User: What is the target, and where does the binder sit on it?

Model: It is an Lrp/AsnC family transcriptional regulator from a Candidatus Woesearchaeota archaeon, possibly just one domain of it. The site is mostly helical, with an adjoining loop, and offers both nonpolar and charged side chains. All structures here are computed, and so is every verdict on whether a swap helps, harms or leaves binding unchanged.

User: The target sequence is MKFATKKDVLLMSFFRNNARENLTRISRITRIPVSTIFDKLRDYEKELVKKHTTLLDFRKLGFDIKVNVLYRISRDSREEFKNFVMMHENVNSIFKINNGFDFLVEAIFRDLNDYHKFNEQLEKFNIQVKQEMFILEDLKREGFLSDMNKTESLFVEE

The starting design, a 63-residue minibinder, is GYLRKLREVADYYIENGITDREEVTEVFQMLFEEAVEKGASLQEQAAFLKLMPELKEEVVNSQ

Computed backbone of the complex, before any changes:
């Protein structure tokens, strides 16, 4: 499997933890030459990394509401609902899911009035089930494969 | 070779905002030492040492 070596997983953990990590720090910890680390990271960016992005503290920008909502949409509205939500400025994430629901949507708003307006826009769709979960605090985001000390159990050696 | 690698690492640091002078100096020195270990000629070594300060300032001042 490409990028499945022990070295690859180790190097990816540094990159997952901090995309701007110093190559010299990685080299000192791993004893891998800087030129090798750089070549590996370049390969990852070319073939494995979907994009670079930044985690923001949205409350500092005045966005106090984060909600995750489970939706089940009748078949006749499902594609239209998906396209609307995909393009909506307040939607941070959408996932296709299972177990009685079609989508999990994470959206961000300044206040409950803006969230109410978002919900009014959705009234035109045939929503069968809706479960709202307001997110009080992000406790961990993007933690998977980000700790060099915990990655070895996540793959089979070779 | 290592002259190309030096430029490529410098570009990578600029793109990722890694502009701390000590880090840039150290990574360039590590690349130079690798080049020497791999048998770089005296001419190649001199070219590397001439280019390093110019690239360091380019990276550090890119922010």
């Amino acid at each position: 499997m490409k990028f499945a070596t022990k070295k690859d997983v180790l190097l990816m953990s540094f990159f997952r933890n901090n995309a701007r990590e110093n190559l010299t720090r990685i080299s000192r910890i791993t004893r891998i030459p800087v030129s090798t680390i750089f070549d590996k990271l370049r390969d990852y960016e070319k073939e494995l990394v979907k994009k670079h992005t930044t985690l923001l503290d949205f409350r500092k920008l005045g966005f106090d509401i984060k909600v995750n909502v489970l939706y089940r949409i009748s078949r006749d509205s499902r594609e239209e609902f998906k396209n609307f939500v995909m393009m909506h400025e307040n939607v941070n994430s959408i996932f296709k899911i299972n177990n009685g629901f079609d989508f999990l949507v994470e959206a961000i708003f300044r206040d409950l009035n803006d969230y109410h307006k978002f919900n009014e826009q959705l009234e035109k769709f045939n929503i069968q089930v809706k479960q709202e979960m307001f997110i009080l605090e992000d406790l961990k985001r993007e933690g998977f494969l980000s700790d060099m000390n915990k990655t070895e159990s996540l793959f089979v050696e070779e | 070779g290592y002259l190309r690698k030096l430029r490529e690492v410098a570009d990578y640091y600029i793109e990722n905002g890694i502009t701390d002078r000590e880090e840039v100096t150290e990574v360039f020195q590590m690349l130079f030492e690798e080049a020497v270990e791999k048998g770089a000629s005296l001419q190649e070594q001199a070219a590397f040492l001439k280019l390093m300060p110019e690239l360091k300032e380019e990276v550090v001042n890119s922010q």

How do they meet?

Model: On the binder's first helix, K5, E8, V9 and Y12 gather around target F38, while Y13 hydrogen-bonds to the backbone of target L23. Its second helix covers target T24, V34 and S35. Salt bridges join binder K5, E8 and E26 to target D39, R42 and R28, respectively.

User: What does E26Q do in the first trial?

Model: The design ranks about the same. Glutamine still rests against target T24 but, being uncharged, gives up the salt bridge to R28. That bridge appears dispensable here, so the starting design stays.

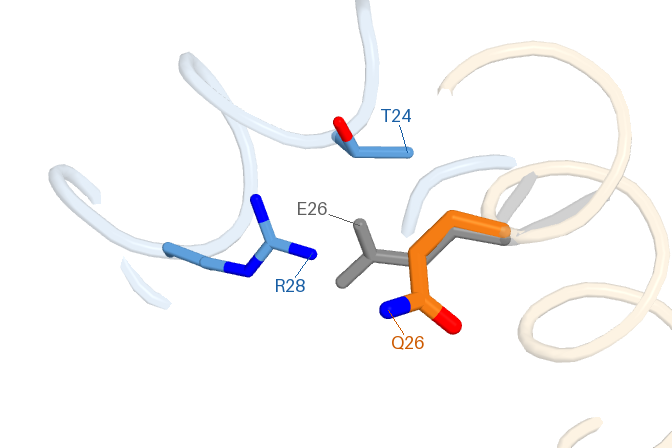
E26Q beside target T24 and R28, with the old side chain gray, the new one orange and target residues blue. Dashes in these pictures mark polar contacts in a single prediction; a bond that most other predictions lack is treated as absent in the text.

User: And Y2N/N16Y/E26N/V27W?

Model: This variant is predicted to bind far worse. Binder Y2 originally grazes target S35, N16 bonds to R20 through its backbone, E26 pairs with R28, and V27 lies against T24 and V34. Tryptophan may be too bulky at 27, but the variant has no reliable placement and no swap can be singled out.

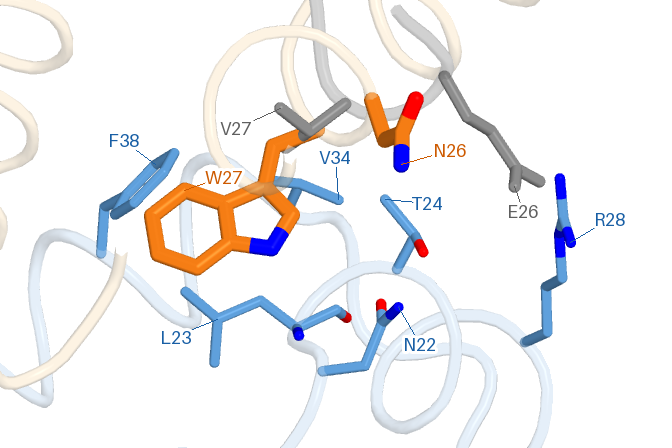
V27W and E26N near target T24, R28 and V34.

User: What about K5M, on the first helix?

Model: The modelled interaction gets stronger. Lysine touches target F38 and forms a salt bridge with D39; methionine loses the bridge, keeps F38 and adds S35. A flexible nonpolar chain beside the aromatic ring seems worth more than the charge pair. This becomes the best design so far.

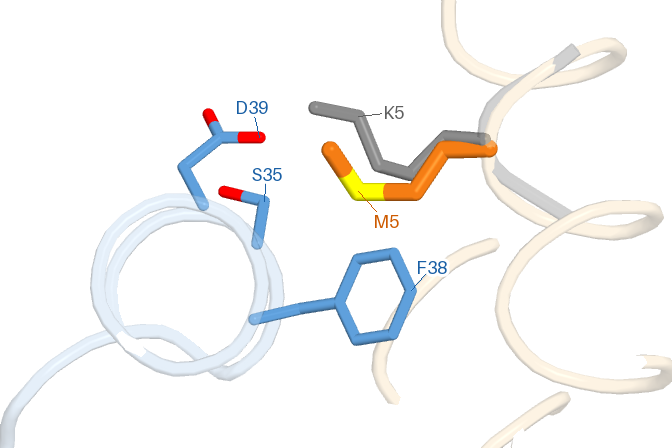
K5M with target S35, F38 and D39.

User: How does Y2R/Y12F/E26R/E34V fare against that?

Model: It ranks far lower. The swaps replace binder residues touching target S35 (Y2), F38, L41 and R42 (Y12), R28 (E26), and P33 through S35 (E34). Valine cannot make E34's hydrogen bonds, and arginine at 26 could repel R28, though without a dependable pose these remain guesses.

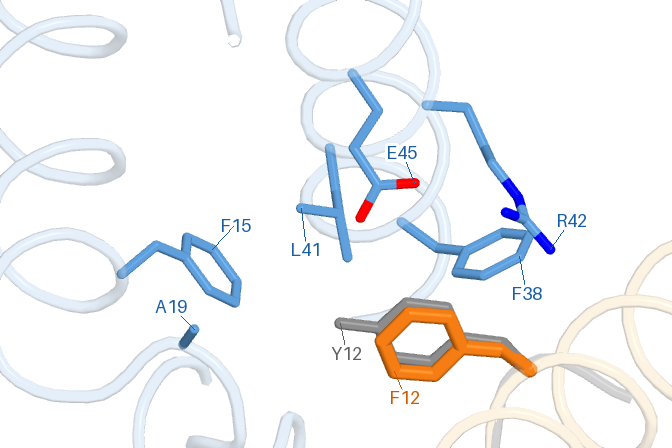
Y12F laid onto the earlier design's pose, near target F38, L41 and R42.

User: What happens with E34K alone?

Model: The predicted effect is strongly negative. Binder E34 sits against target P33 and hydrogen-bonds to the backbone of V34 and S35, as well as the S35 side chain. A carboxylate suits the exposed backbone NH groups at the start of a helix, and lysine cannot accept their bonds. The variant cannot be placed with confidence, suggesting that E34 is an anchor.

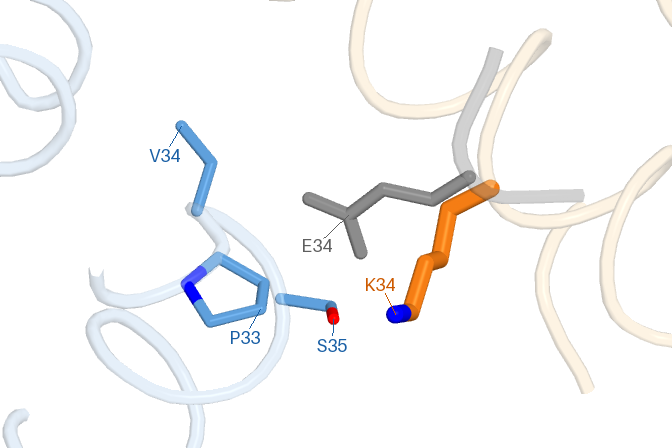
E34K with target P33, V34 and S35.

User: Next is Y2H/M5K/Y12F/A47E.

Model: That underperforms badly in silico. Histidine at 2 loses target S35, and lysine at 5 trades S35 for the D39 bridge, undoing the earlier gain. Phenylalanine at 12 keeps F38 and L41 but loses R42, while position 47 stays off the interface. Binder Y13 also loses its bond to the L23 backbone. The cost may be shared among these changes.

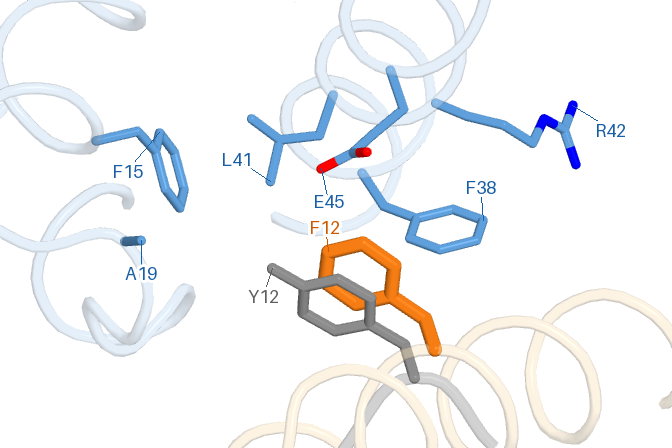
Y12F near target F38, L41 and R42.

User: And shortening an acid on the second helix, with E23D?

Model: The design is predicted to bind better. Glutamate touches target N22 and T24 and hydrogen-bonds to T24, whereas aspartate only brushes N22. The gains come elsewhere: binder V9 reaches target L23, Y12 bonds to the E21 backbone, and Y13 bonds to N22. The shorter chain may let the first helix settle against the target's loop. With K5M and E23D, this is now the best design so far.

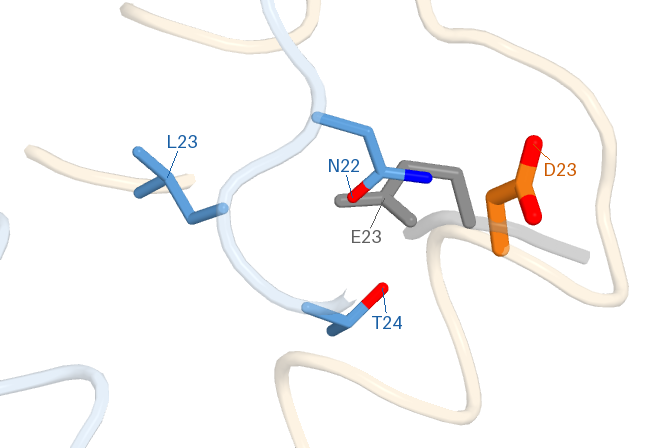
E23D with target N22, L23 and T24.

User: What comes of N16Y/I18Y/E26L/L31H?

Model: The modelled interaction gets much weaker, and no trustworthy pose emerges. Binder N16 and I18 lie against target R20 and N22, where tyrosines might crowd the loop. E26L removes the acid facing R28, and L31H puts a polar ring by V34 and S35. Their separate effects are unknown.

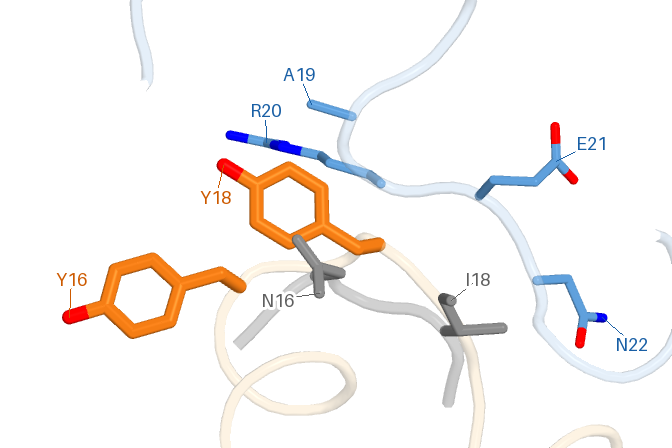
I18Y and N16Y laid onto the earlier design's pose, near target R20 and N22.

User: How about V9T/D23P/E26D/E34Q?

Model: It ranks far below the best design so far. Threonine brings a hydroxyl to where binder V9 meets target L23 and F38, proline may disturb the second helix, and the acid facing R28 shortens. Glutamine removes the charge from the E34 anchor. With the pose uncertain, the cause is too.

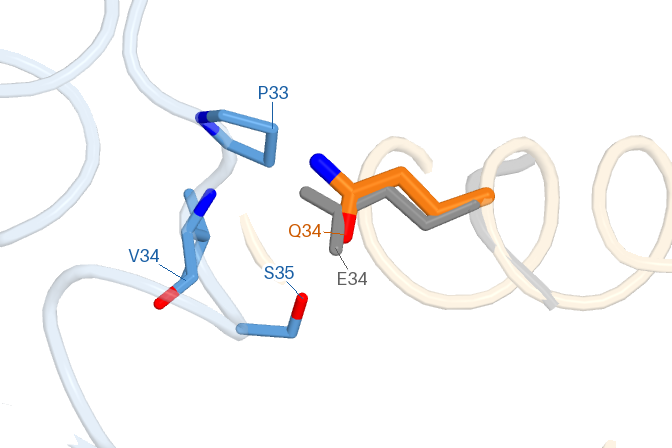
E34Q laid onto the earlier design's pose, by target P33, V34 and S35.

User: What does E8A do?

Model: The predicted effect is neutral. In the best design so far, binder E8 only leans on target F38, and alanine keeps that contact. The acid seems unnecessary, but the swap is not carried forward.

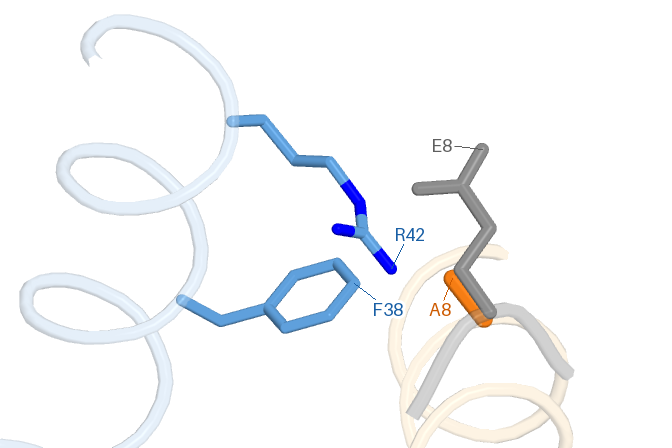
E8A with target F38 and R42.

User: And D11E?

Model: The ranking is essentially unchanged. Neither acid at this first-helix position makes lasting contact with the target, which fits the result. D11 stays.

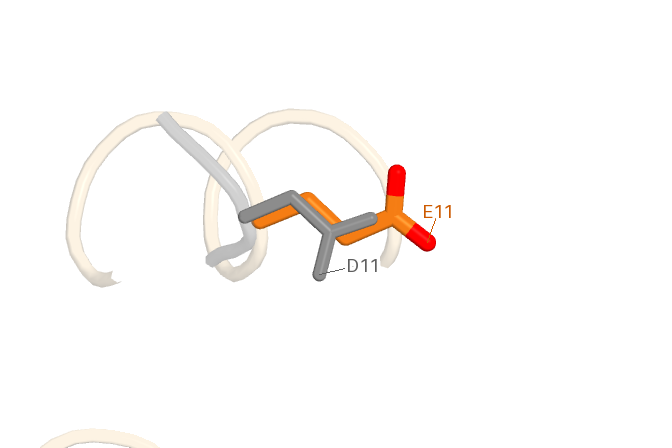
D11E, with no target residue close enough to draw.

User: What about Y13S/N16D/D23T/L31M?

Model: Predicted binding is much worse, with no convincing placement. Serine is probably too short to replace binder Y13's packing and hydrogen bonds at target N22 and L23. However, the residues touching R20 (N16), N22 (D23), and V34 and S35 (L31) change too, so Y13S is only a suspect.

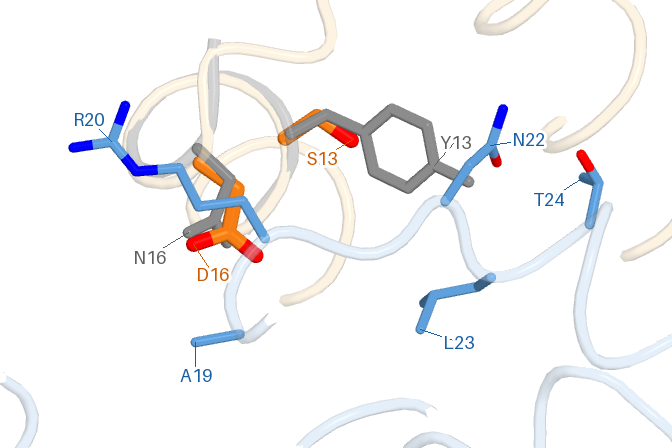
Y13S and N16D laid onto the earlier design's pose, near target R20, N22 and L23.

User: And N16W/D23N/E26R/L31E?

Model: This underperforms by a wide margin in silico. It puts a large ring by target R20, neutralizes the acid near N22, sets arginine opposite R28, and replaces the leucine against V34 with a charge. Any of these could matter, and the prediction offers no firm pose to distinguish them.

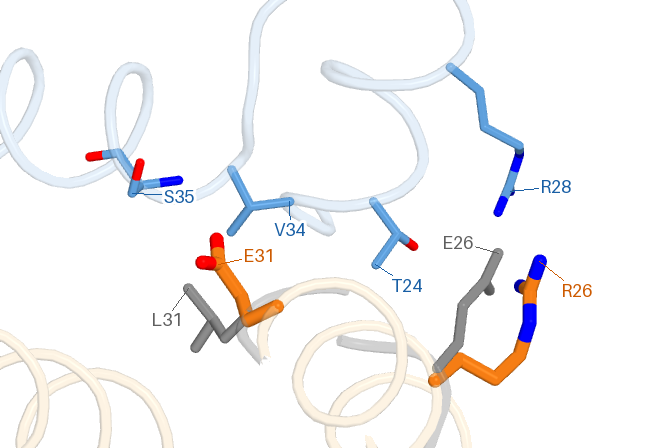
E26R and L31E laid onto the earlier design's pose, near target R28, V34 and S35.

User: How does Y2H/Y12F/N16H/Q43E do?

Model: The predicted effect is large and negative. Histidine at 16 gains contact with target F15 and hydrogen bonds to A19, R20 and E45. But histidine at 2 loses S35, and phenylalanine at 12 loses L41 and, lacking a hydroxyl, the bond to the E21 backbone. Position 43 remains away from the target. Other contacts shift, and binder E15 comes near target E45, a like charge. New hydrogen bonds alone do not ensure a better prediction.

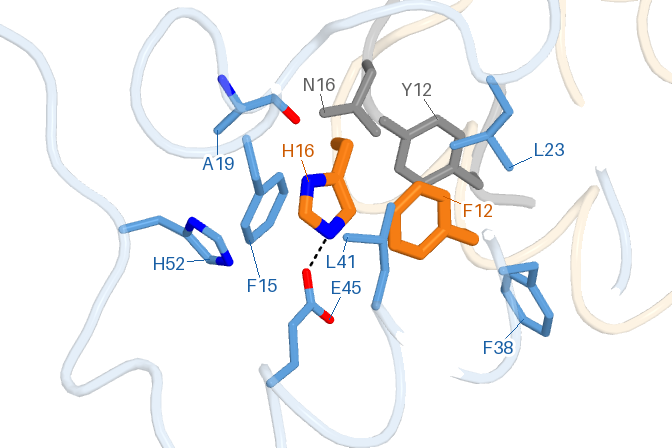
Y12F and N16H near target F15, A19, F38, L41 and E45.

User: What does E26D do by itself?

Model: The modelled interaction holds about steady. Aspartate keeps both the contact with target T24 and the salt bridge to R28, so either length of acid seems to fit. The best design so far keeps E26.

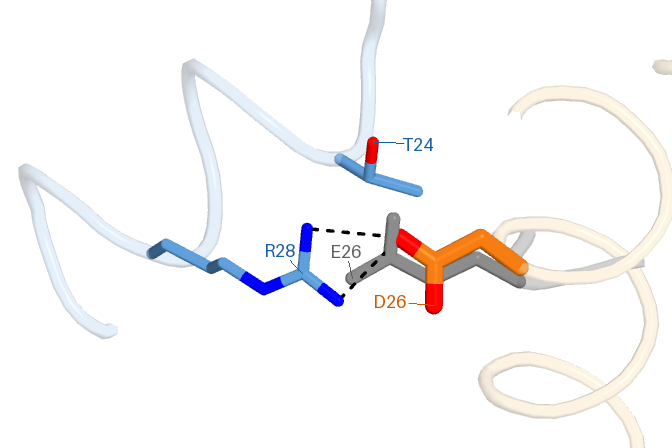
E26D with target T24 and R28.

User: And Y13N?

Model: It is predicted to bind worse. Binder Y13 lies against target N22 and L23, hydrogen-bonding to N22 and to the L23 backbone. Asparagine loses all of this. It can form hydrogen bonds but apparently lacks the reach, so the tyrosine stays.

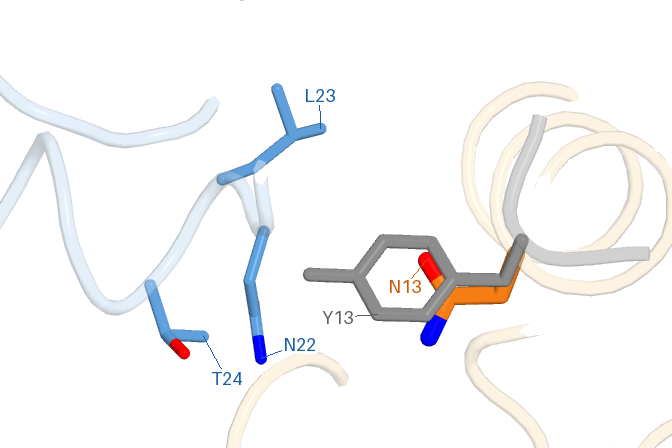
Y13N with target N22, L23 and T24.

User: What about R4E/E26D/K50A/V59T?

Model: This ranks higher and becomes the best design so far. Aspartate at 26 keeps the bridge to target R28 and adds a hydrogen bond to T24, while binder V9 loses L23. Positions 4, 50 and 59 have no stable target contact before or after. Since E26D alone is neutral, the contacts do not fully explain the gain; the binder's more negative charge might contribute.

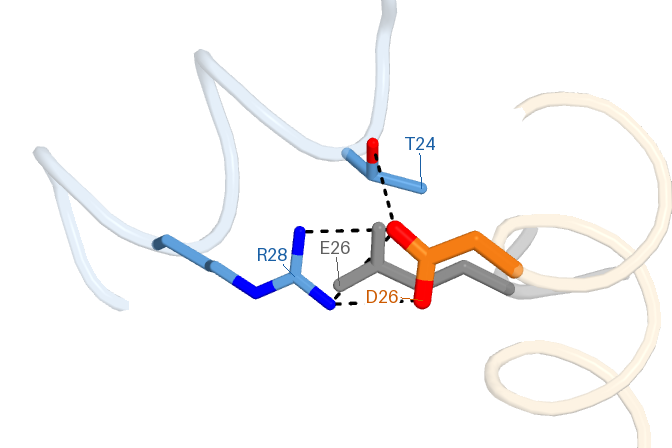
E26D beside target T24 and R28.

User: Which design is best overall?

Model: The one carrying R4E/K5M/E23D/E26D/K50A/V59T, which ranks far above the start and has a confidently predicted interface.

Its sequence is GYLEMLREVADYYIENGITDREDVTDVFQMLFEEAVEKGASLQEQAAFLALMPELKEETVNSQ

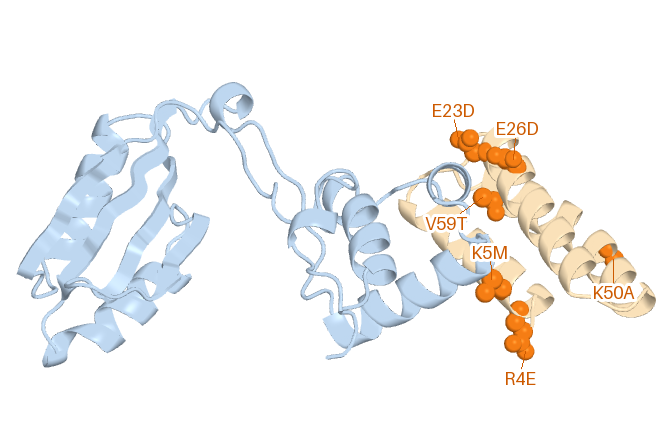
The final complex, with the target pale blue, the binder pale orange and side chains that differ from the start as orange spheres.

User: So what does this target want from a binder?

Model: The predictions favor glutamate at binder position 34, bonding to target V34 and S35, and tyrosine at 13, reaching target N22 and L23. They prefer methionine to lysine at 5, beside target F38, and aspartate to glutamate at 23. Binder Y2 and Y12, and the nonpolar V9, V27, M30 and L31, supply much of the remaining contact, though none is tested alone.

Position 26 tolerates either acid or glutamine, 8 tolerates alanine, and 11 takes either acid, so not every charged residue needs preserving. The clearest things to avoid are lysine at 34 and a short side chain such as asparagine at 13. Changing several interface residues at once also fares very poorly in these predictions every time it is tried.